The target is a DUF2513 domain-containing protein from Cellvibrionales.

Target sequence: MNNIDLFDRCTAATFAKLYVSFPVPTDIDFMEMSSELFDEEDTELDAFDKFSIYEHTLTWLVSAGYIQASSVTYDGTTDAVLSVKGLEILRIPSSLSSEESFGEQISSAAKSGAIDLAVSGAKAAISKGLVFLLENA

Starting binder sequence: MVDYEALTRDEQREYDLSRLKYYVLNLKRAMRRLRRVRRRYRRGEVSREEVEKLERKVRFYREIVYRFAEVMLAEFGPDAEEEVERLLREVA

This is the structural model for those sequences.
């Protein structure tokens, strides 16, 4: 599993959490969240490296404008909530034949333990967001 | 959000010490929770899976604490040694 795969997993889990709680701001604890995302069977990275990827993923999601937070520090985010940009991309239908949004797909998959599906939804949602920005520039 | 690279070396040390304290606090809380969950398991109140999940969390947190402590000792040396060692004794 490479660094982009880990970023995608962290992103999917974060979007799942914040989509379900939207619009209520939620605190995210970096140690708690990272311990739930990664297990001991990932032998290529130790726990500190996995934690570091999670911490930087959250920082990036805030700086890239997908998430709003009152503060981002080493322990987590305070009052995290999807930004307008984050919410809009997660409300895009996940397929042409589906009433289900990316946010619904990611949240449902995360709840059922279907991690690959949640990751696929998060990747697609971000990709669609980039297309939207390019078309509206 | 803190701009770590803009801090002085002394400020960087204090910031990182606060990070280590946070990691140690969480490890201590997880260790206390594990002791309680193990007692509940012996009374038949929780599953073995719940105990094993918390045992994995404690190992995960411990690795973060020791790895970050090593980073601090490598970066700050004697200037951090006493406080880092004190914190590590709390979770030994």
């Amino acid at each position: 599993m490479n660094n982009i795969d880990l970023f995608d997993r962290c992103t999917a889990a974060t979007f799942a959490k914040l989509y379900v709680s939207f619009p209520v701001p939620t605190d995210i604890d970096f140690m708690e969240m990272s311990s739930e995302l990664f297990d001991e069977e990932d032998t290529e990275l130790d726990a500190f490296d996995k934690f570091s990827i999670y911490e930087h993923t959250l920082t990036w999601l805030v700086s890239a404008g997908y998430i709003q937070a009152s503060s981002v520090t080493y322990d987590g985010t305070t009052d995290a909530v999807l930004s307008v940009k984050g919410l809009e991309i997660l409300r895009i239908p996940s397929s042409l034949s589906s009433e289900e949004s990316f946010g619904e797909q990611i949240s449902s998959a995360a709840k059922s333990g279907a991690i690959d599906l949640a990751v696929s939804g998060a990747k697609a949602a971000i990709s669609k967001g980039l297309v939207f920005l390019l078309e509206n520039a | 959000m803190v701009d770590y690279e803009a801090l002085t070396r002394d400020e960087q040390r204090e910031y990182d010490l606060s990070r280590l304290k946070y990691y140690v606090l969480n490890l201590k809380r997880a260790m206390r929770r594990l002791r309680r969950v193990r007692r509940r398991y012996r009374r038949g109140e929780v599953s073995r899976e719940e105990v094993e999940k918390l045992e994995r969390k404690v190992r995960f947190y411990r690795e973060i604490v020791y790895r970050f402590a090593e980073v601090m000792l490598a970066e700050f040396g004697p200037d951090a040694e006493e406080e880092v060692e004190r914190l590590l004794r709390e979770v030994a």

Every structure and effect on binding described here is a computational prediction, plausible but not measured.

The first trial is N26→D, and this form of the binder is predicted to grip the target far less tightly than the starting design, our initial reference. N26, on the binder's first helix, rests against the target's M31. With aspartate there, no reliable complex emerges. A negative charge is probably unwelcome beside a greasy methionine and near the target's D29.

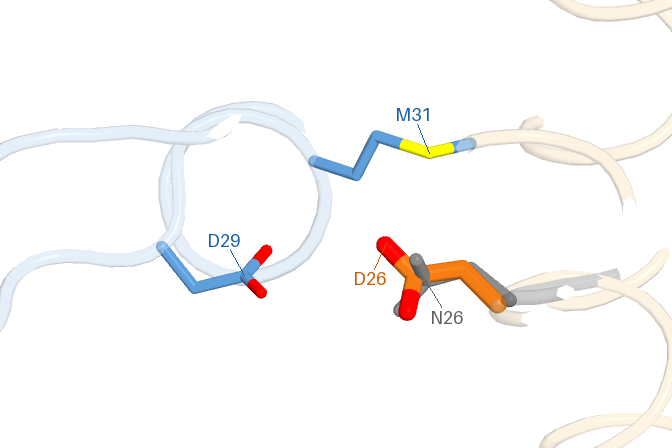
N26→D laid onto the earlier design's pose, with the old side chain in gray, the new one in orange and the target's D29 and M31 in blue. Dashes in these pictures mark polar contacts in a single prediction; the text goes by what most predictions agree on, which may be fewer bonds.

If N26→R is made instead, binding is likely to be much poorer. The contact with the target's M31 again gives way to an uncertain pose. Since the opposite charge is no remedy, this spot may dislike charge of either sign, or lack room for arginine.

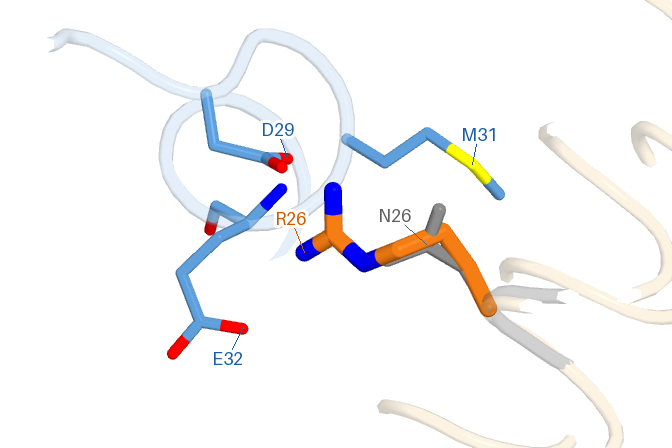
N26→R laid onto the earlier design's pose, near the target's D29, M31 and E32.

With Y22→F, F60→A and Y61→F together, binding is expected to fall far below the reference. Y22 hydrogen-bonds to the target's D29 and the backbone of D75. On the second helix, F60 covers the target's S34, S35 and A47, while Y61 hydrogen-bonds to its E32. The variant gives up both hydroxyls and a ring and cannot be placed with confidence, but we cannot say which loss matters most.

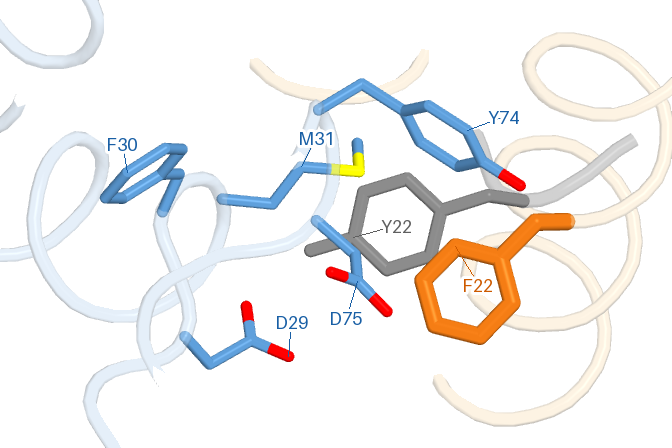
Y22→F laid onto the earlier design's pose, with the target's D29, F30, M31, Y74 and D75.

The S18→A variant's predicted grip is tighter than before. S18, on the first helix, lies against the target's Y74, which alanine only grazes. Elsewhere, the binder's R56 gains a salt bridge to the target's E40, and Y22 loses contact with the target's M31. The local contacts do not explain the gain, though alanine may steady the helix better than serine. This becomes the reference.

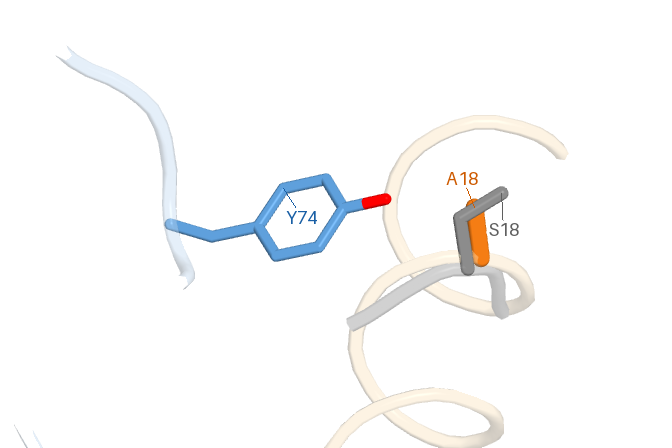
S18→A beside the target's Y74.

The form carrying K57→I, F60→R and F68→Y is predicted to hold the target far less tightly. All are on the second helix, where K57 pairs with the target's E32, F60 covers the patch around its S35 and A47, and F68 sits against its F48. The variant has no dependable pose. Losing the salt bridge or making either aromatic contact more polar could be responsible.

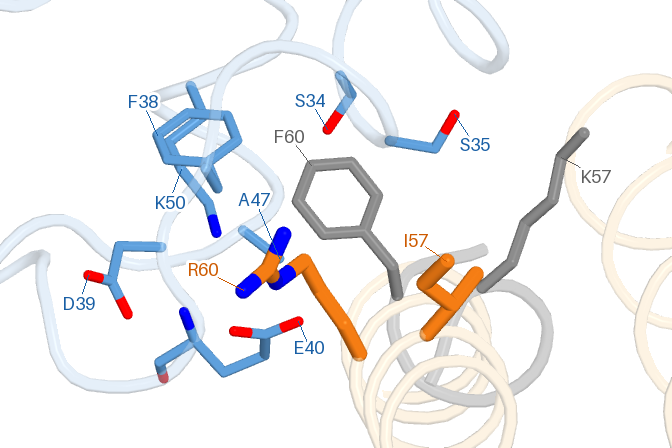
F60→R and K57→I, with the target's S34, S35, F38, D39, E40, A47 and K50.

If N26→S is made, binding is likely to be comparable. Serine keeps the contact with the target's M31. Y22 gains packing on that methionine and hydrogen bonds to the target's backbone at M31 and D75, while R56 loses its bridge to the target's E40 and F60 leaves its K50. Set beside aspartate and arginine, this suggests that position 26 suits a small, neutral residue. The reference is unchanged.

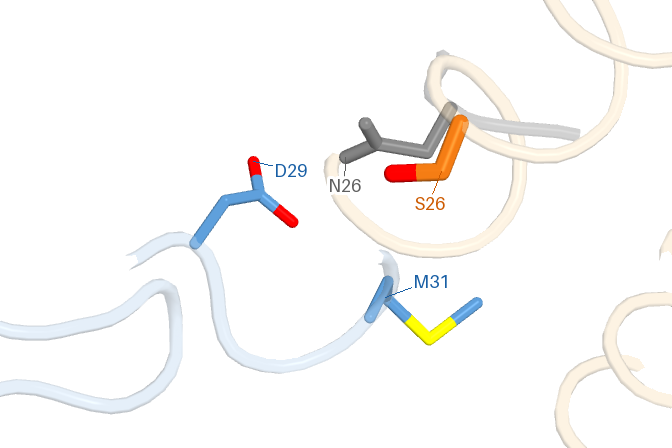
N26→S near the target's D29 and M31.

Once M1→N, F60→G and R67→K are combined, binding is expected to decrease. At the binder's N-terminus, M1 touches the target's T59 and V72; asparagine keeps only V72, adding a hydrogen bond to its backbone. Glycine leaves almost nothing of the F60 contacts. At 67, on the second helix, lysine retains the salt bridge to the target's D46 but not to D49. I would suspect the missing ring, particularly as glycine also weakens helices, but the trial does not isolate it.

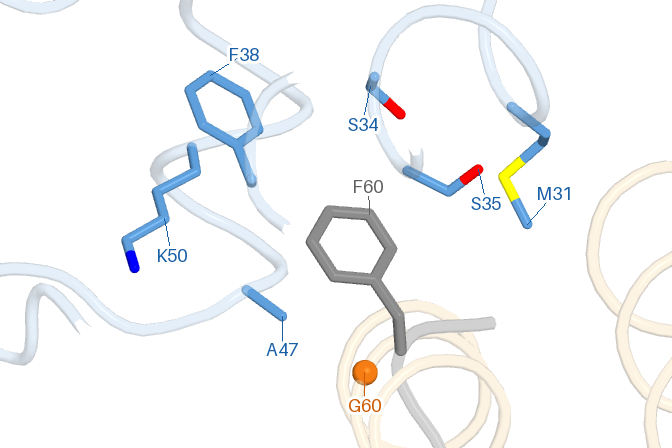
F60→G, with the target's M31, S34, S35, F38, A47 and K50.

With R56→W, E63→T and R67→Y, the predicted grip is far looser than before. R56 pairs with the target's D39 and E40, R67 with its D46 and D49, and E63 hydrogen-bonds to the backbone of its A47. No convincing complex forms, plausibly because the second helix gives up positive charges facing an acidic surface.

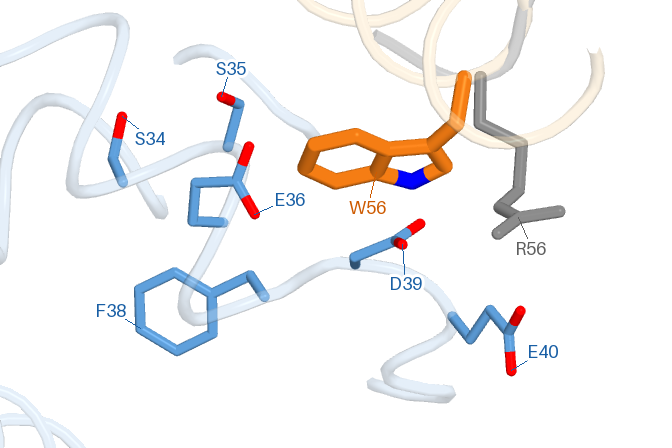
R56→W laid onto the earlier design's pose, with the target's S34, S35, E36, F38, D39 and E40.

The Y23→M form is predicted to grip much less tightly. From the first helix, Y23 lies against the target's M31 and F51. Methionine leaves both and touches the target's Y74 instead, while R56 loses its bridge to the target's D39. Being hydrophobic is apparently not enough here; the broad, rigid ring seems to matter.

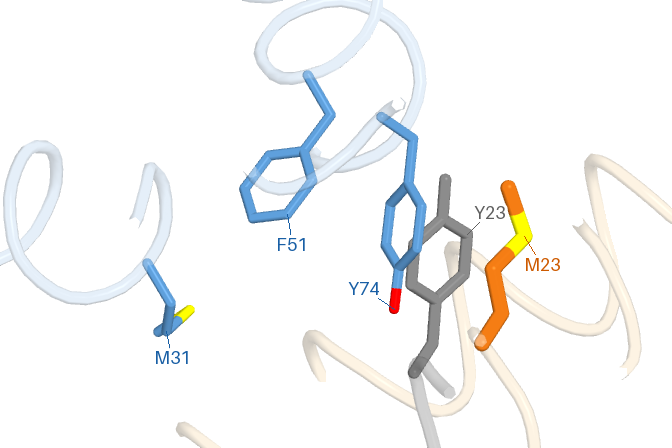
Y23→M among the target's M31, F51 and Y74.

If Y22→W, Y23→W and F60→E are made, binding is likely to be far poorer. Y22's bond to the target's D29, Y23's packing on its M31 and F51, and the F60 patch are all disturbed, and the pose becomes uncertain. The tryptophans may be too bulky, or the glutamate may be repelled by the acidic target.

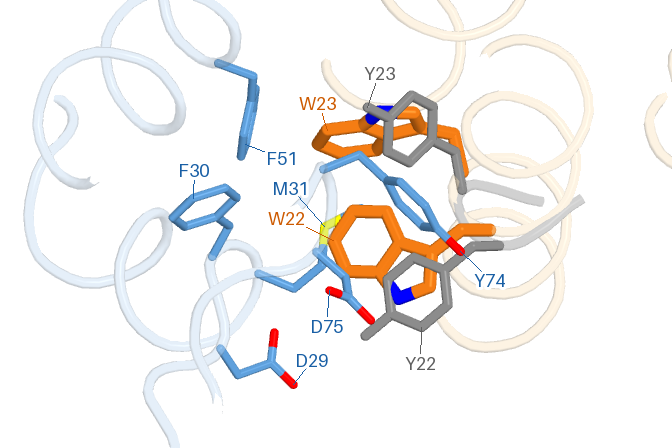
Y22→W and Y23→W, with the target's D29, F30, M31, F51, Y74 and D75.

With T8→S, Y22→H and Y61→L, binding is expected to drop steeply. T8 sits in a binder loop with no lasting target contact, whereas Y22 and Y61 hydrogen-bond to the target's D29 and E32, respectively. The variant finds no trustworthy pose. The tyrosines are the likelier cause, since neither replacement has their reach.

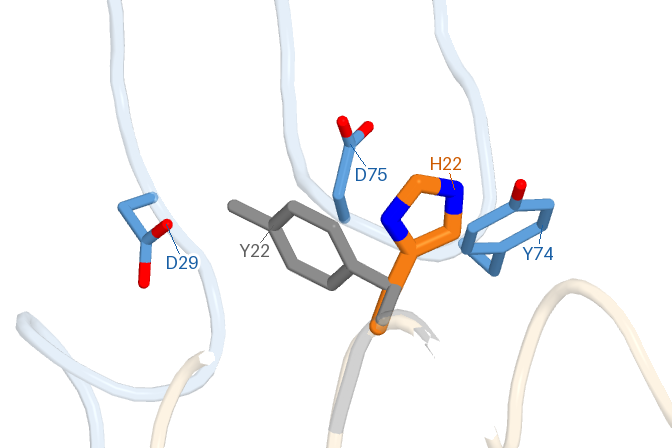
Y22→H laid onto the earlier design's pose, beside the target's D29, Y74 and D75.

For M1→N, R19→K and N26→S together, the predicted grip is tighter than before. N1 trades methionine's packing for a hydrogen bond to the backbone of the target's V72. K19, on the first helix, keeps arginine's salt bridge to the target's E55 and its contact with Y74, and S26 still touches the target's M31. Y22 now packs on the target's D29 and bonds to the backbone of its F30 and M31, although Y61 and R67 lose side-chain links to the target's E32 and D49.

A better-seated Y22 may contribute, but N26→S alone also added Y22 contacts without a predicted benefit, so no single mutation earns the credit. All three join A18 in the new reference.

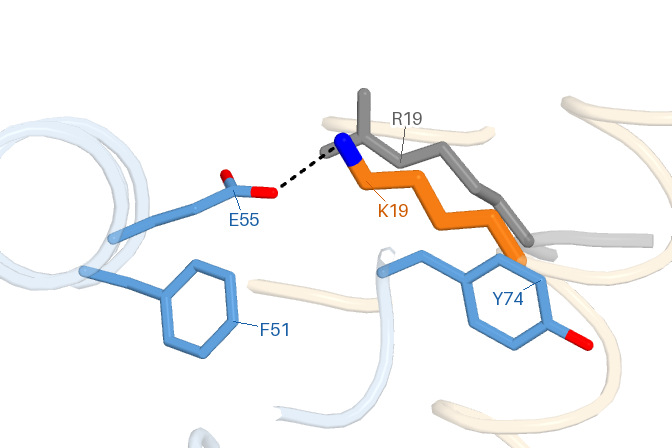
R19→K, with the target's F51, E55 and Y74.

The K57→H form is predicted to grip less tightly. Histidine still touches the target's S35 but forms no salt bridge to its E32, and the binder's Y61 loses its bond to that glutamate's backbone. A shorter, mostly neutral side chain is presumably a poor partner for the carboxylate.

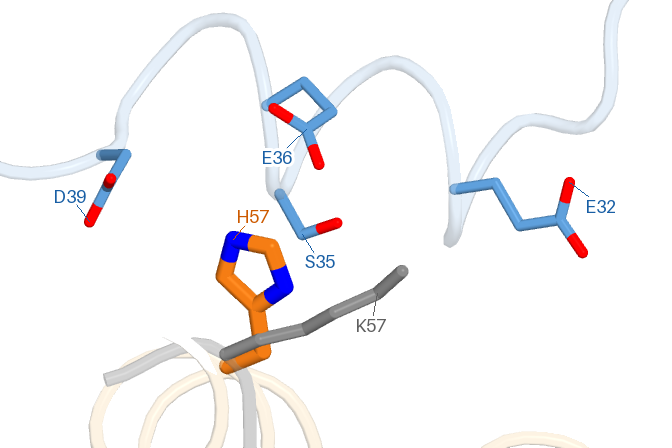
K57→H near the target's E32, S35, E36 and D39.

If K19→R, Y22→H and F60→G are made, binding is likely to be much poorer. Arginine makes the same contacts as lysine. Histidine stays against the target's Y74 and D75 but loses all of tyrosine's hydrogen bonds, and glycine only brushes the target's A47. The contacts point to the aromatic positions, without separating them.

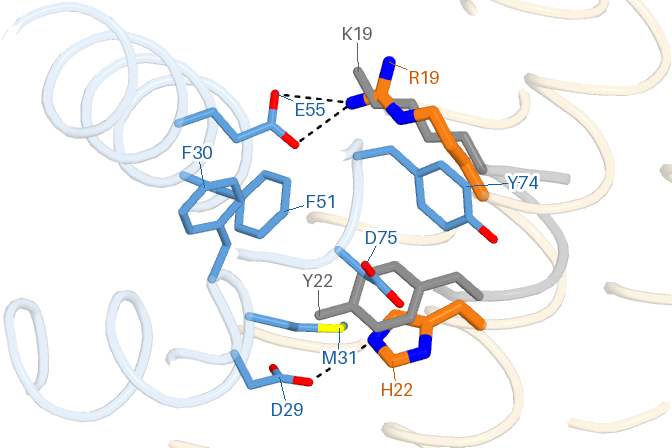
Y22→H and K19→R, with the target's D29, F30, M31, F51, E55, Y74 and D75.

Once I64→F is introduced, binding is expected to decrease sharply. I64, on the second helix, nestles among the target's M31, A47, F48 and F51, and phenylalanine touches the same residues. The changes lie elsewhere: the second helix picks up contacts, but on the first, K19 loses its bridge to the target's E55, A18 leaves its Y74 and Y22 stops packing on its D29. The larger ring probably wedges the binder out of position.

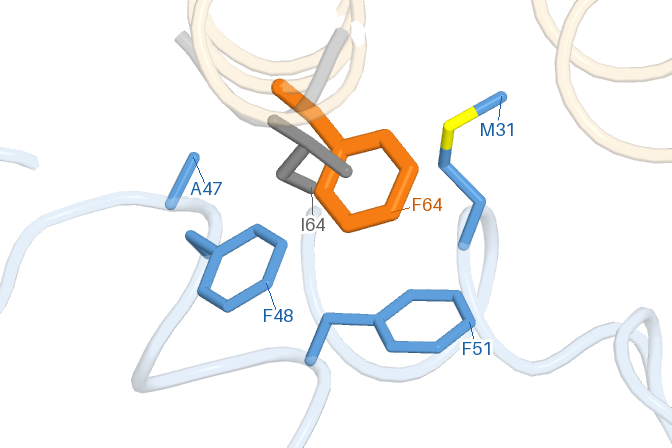
I64→F among the target's M31, A47, F48 and F51.

The K19→M variant's predicted grip is far looser than before. Methionine could mimic lysine's hydrocarbon stem against the target's Y74, but it cannot pair with E55, and the complex is no longer well defined. Since arginine and lysine both make that bridge, the positive charge looks like the requirement.

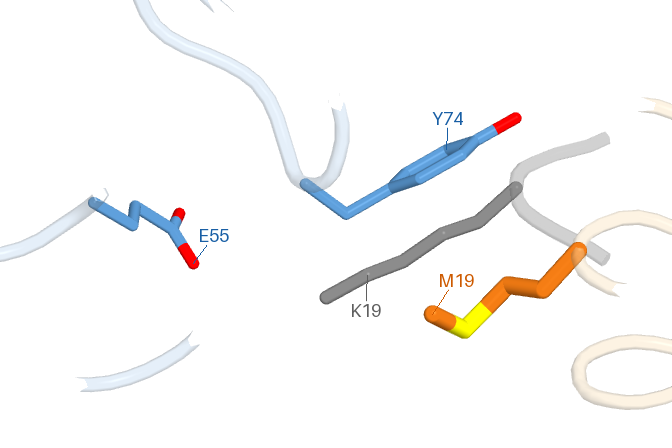
K19→M beside the target's E55 and Y74.

The Y22→V form is predicted to hold on far less tightly. Valine touches the target's Y74 and D75 but no longer reaches its D29, F30 or M31, and makes no hydrogen bonds. Y23 gains a bond to the target's backbone at Y74, while Y61 loses bonds to the target's M31 and S35. With Y22 changed on its own, we can infer that its long, hydroxyl-tipped ring is an anchor.

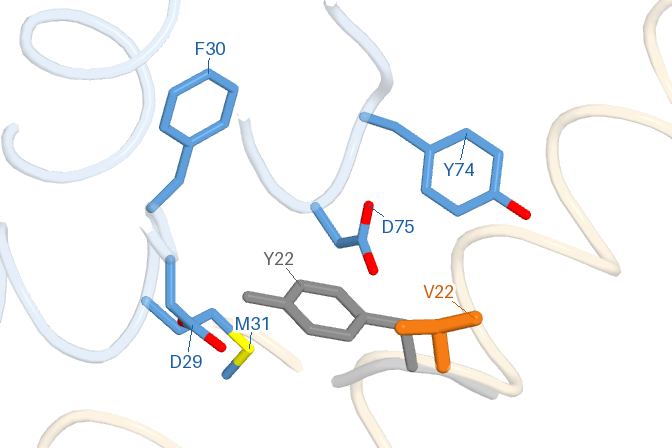
Y22→V, with the target's D29, F30, M31, Y74 and D75.

If R56→H is made, binding is likely to be poorer. Arginine's salt bridges to the target's D39 and E40 give way to contact with D39 and a hydrogen bond to the backbone of F38. That appears to be too little compensation for losing a charge opposite an acidic loop.

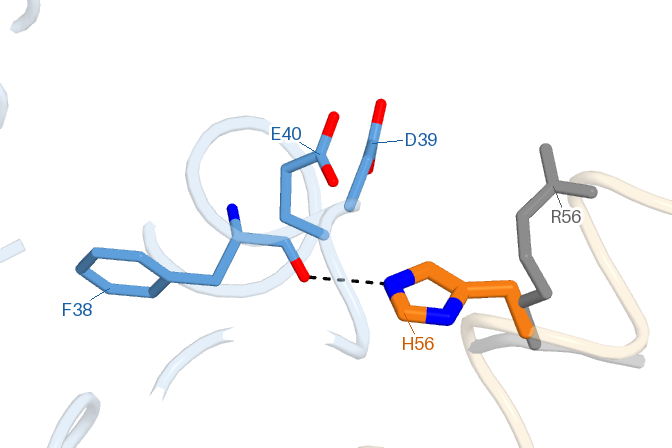
R56→H beside the target's F38, D39 and E40.

With R33→K, binding is expected to stay about level with the reference. R33, on the first helix, only skims the target's E32, and lysine makes no persistent contact. The position seems peripheral, and the mutation is not kept.

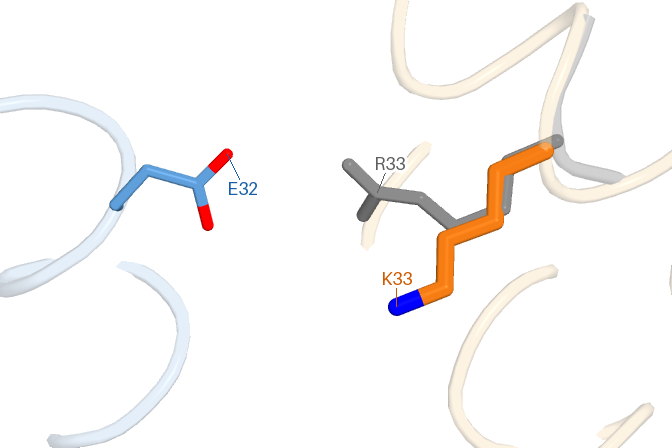
R33→K near the target's E32.

The best design overall carries M1→N, S18→A, R19→K and N26→S. It has a confidently modelled interface and is predicted to bind far better than the start.

Final binder sequence: NVDYEALTRDEQREYDLAKLKYYVLSLKRAMRRLRRVRRRYRRGEVSREEVEKLERKVRFYREIVYRFAEVMLAEFGPDAEEEVERLLREVA

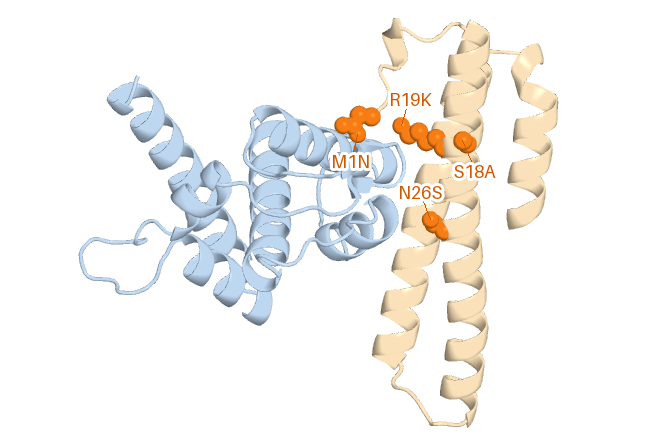
The whole final complex, with the target in pale blue, the binder in pale orange and the side chains that differ from the start as orange spheres.

For this target, the predictions favor a closely fitted hydrophobic centre bordered by positive charges. The target's M31, A47, F48 and F51 are best met by the binder's Y23 and I64, with F68 also against F48. Tyrosine is favored at 22, where it spans the target's D29 to M31 and its Y74 and D75. F60 and Y61 cover the region around the target's S35 and seem worth keeping, though they were changed only in combinations.

Around that centre, the binder does best with long, basic side chains: 19 facing the target's E55, 56 its D39 and E40, 57 its E32 and, less certainly, 67 its D46. Alanine is favored at 18 and a small, neutral residue at 26, while asparagine at 1 has support only as part of a combination. The predictions argue against charge at 26, a bulky ring at 64, trading the tyrosines at 22 and 23 for aliphatic residues, and neutralizing the side chains that pair with the target's acids.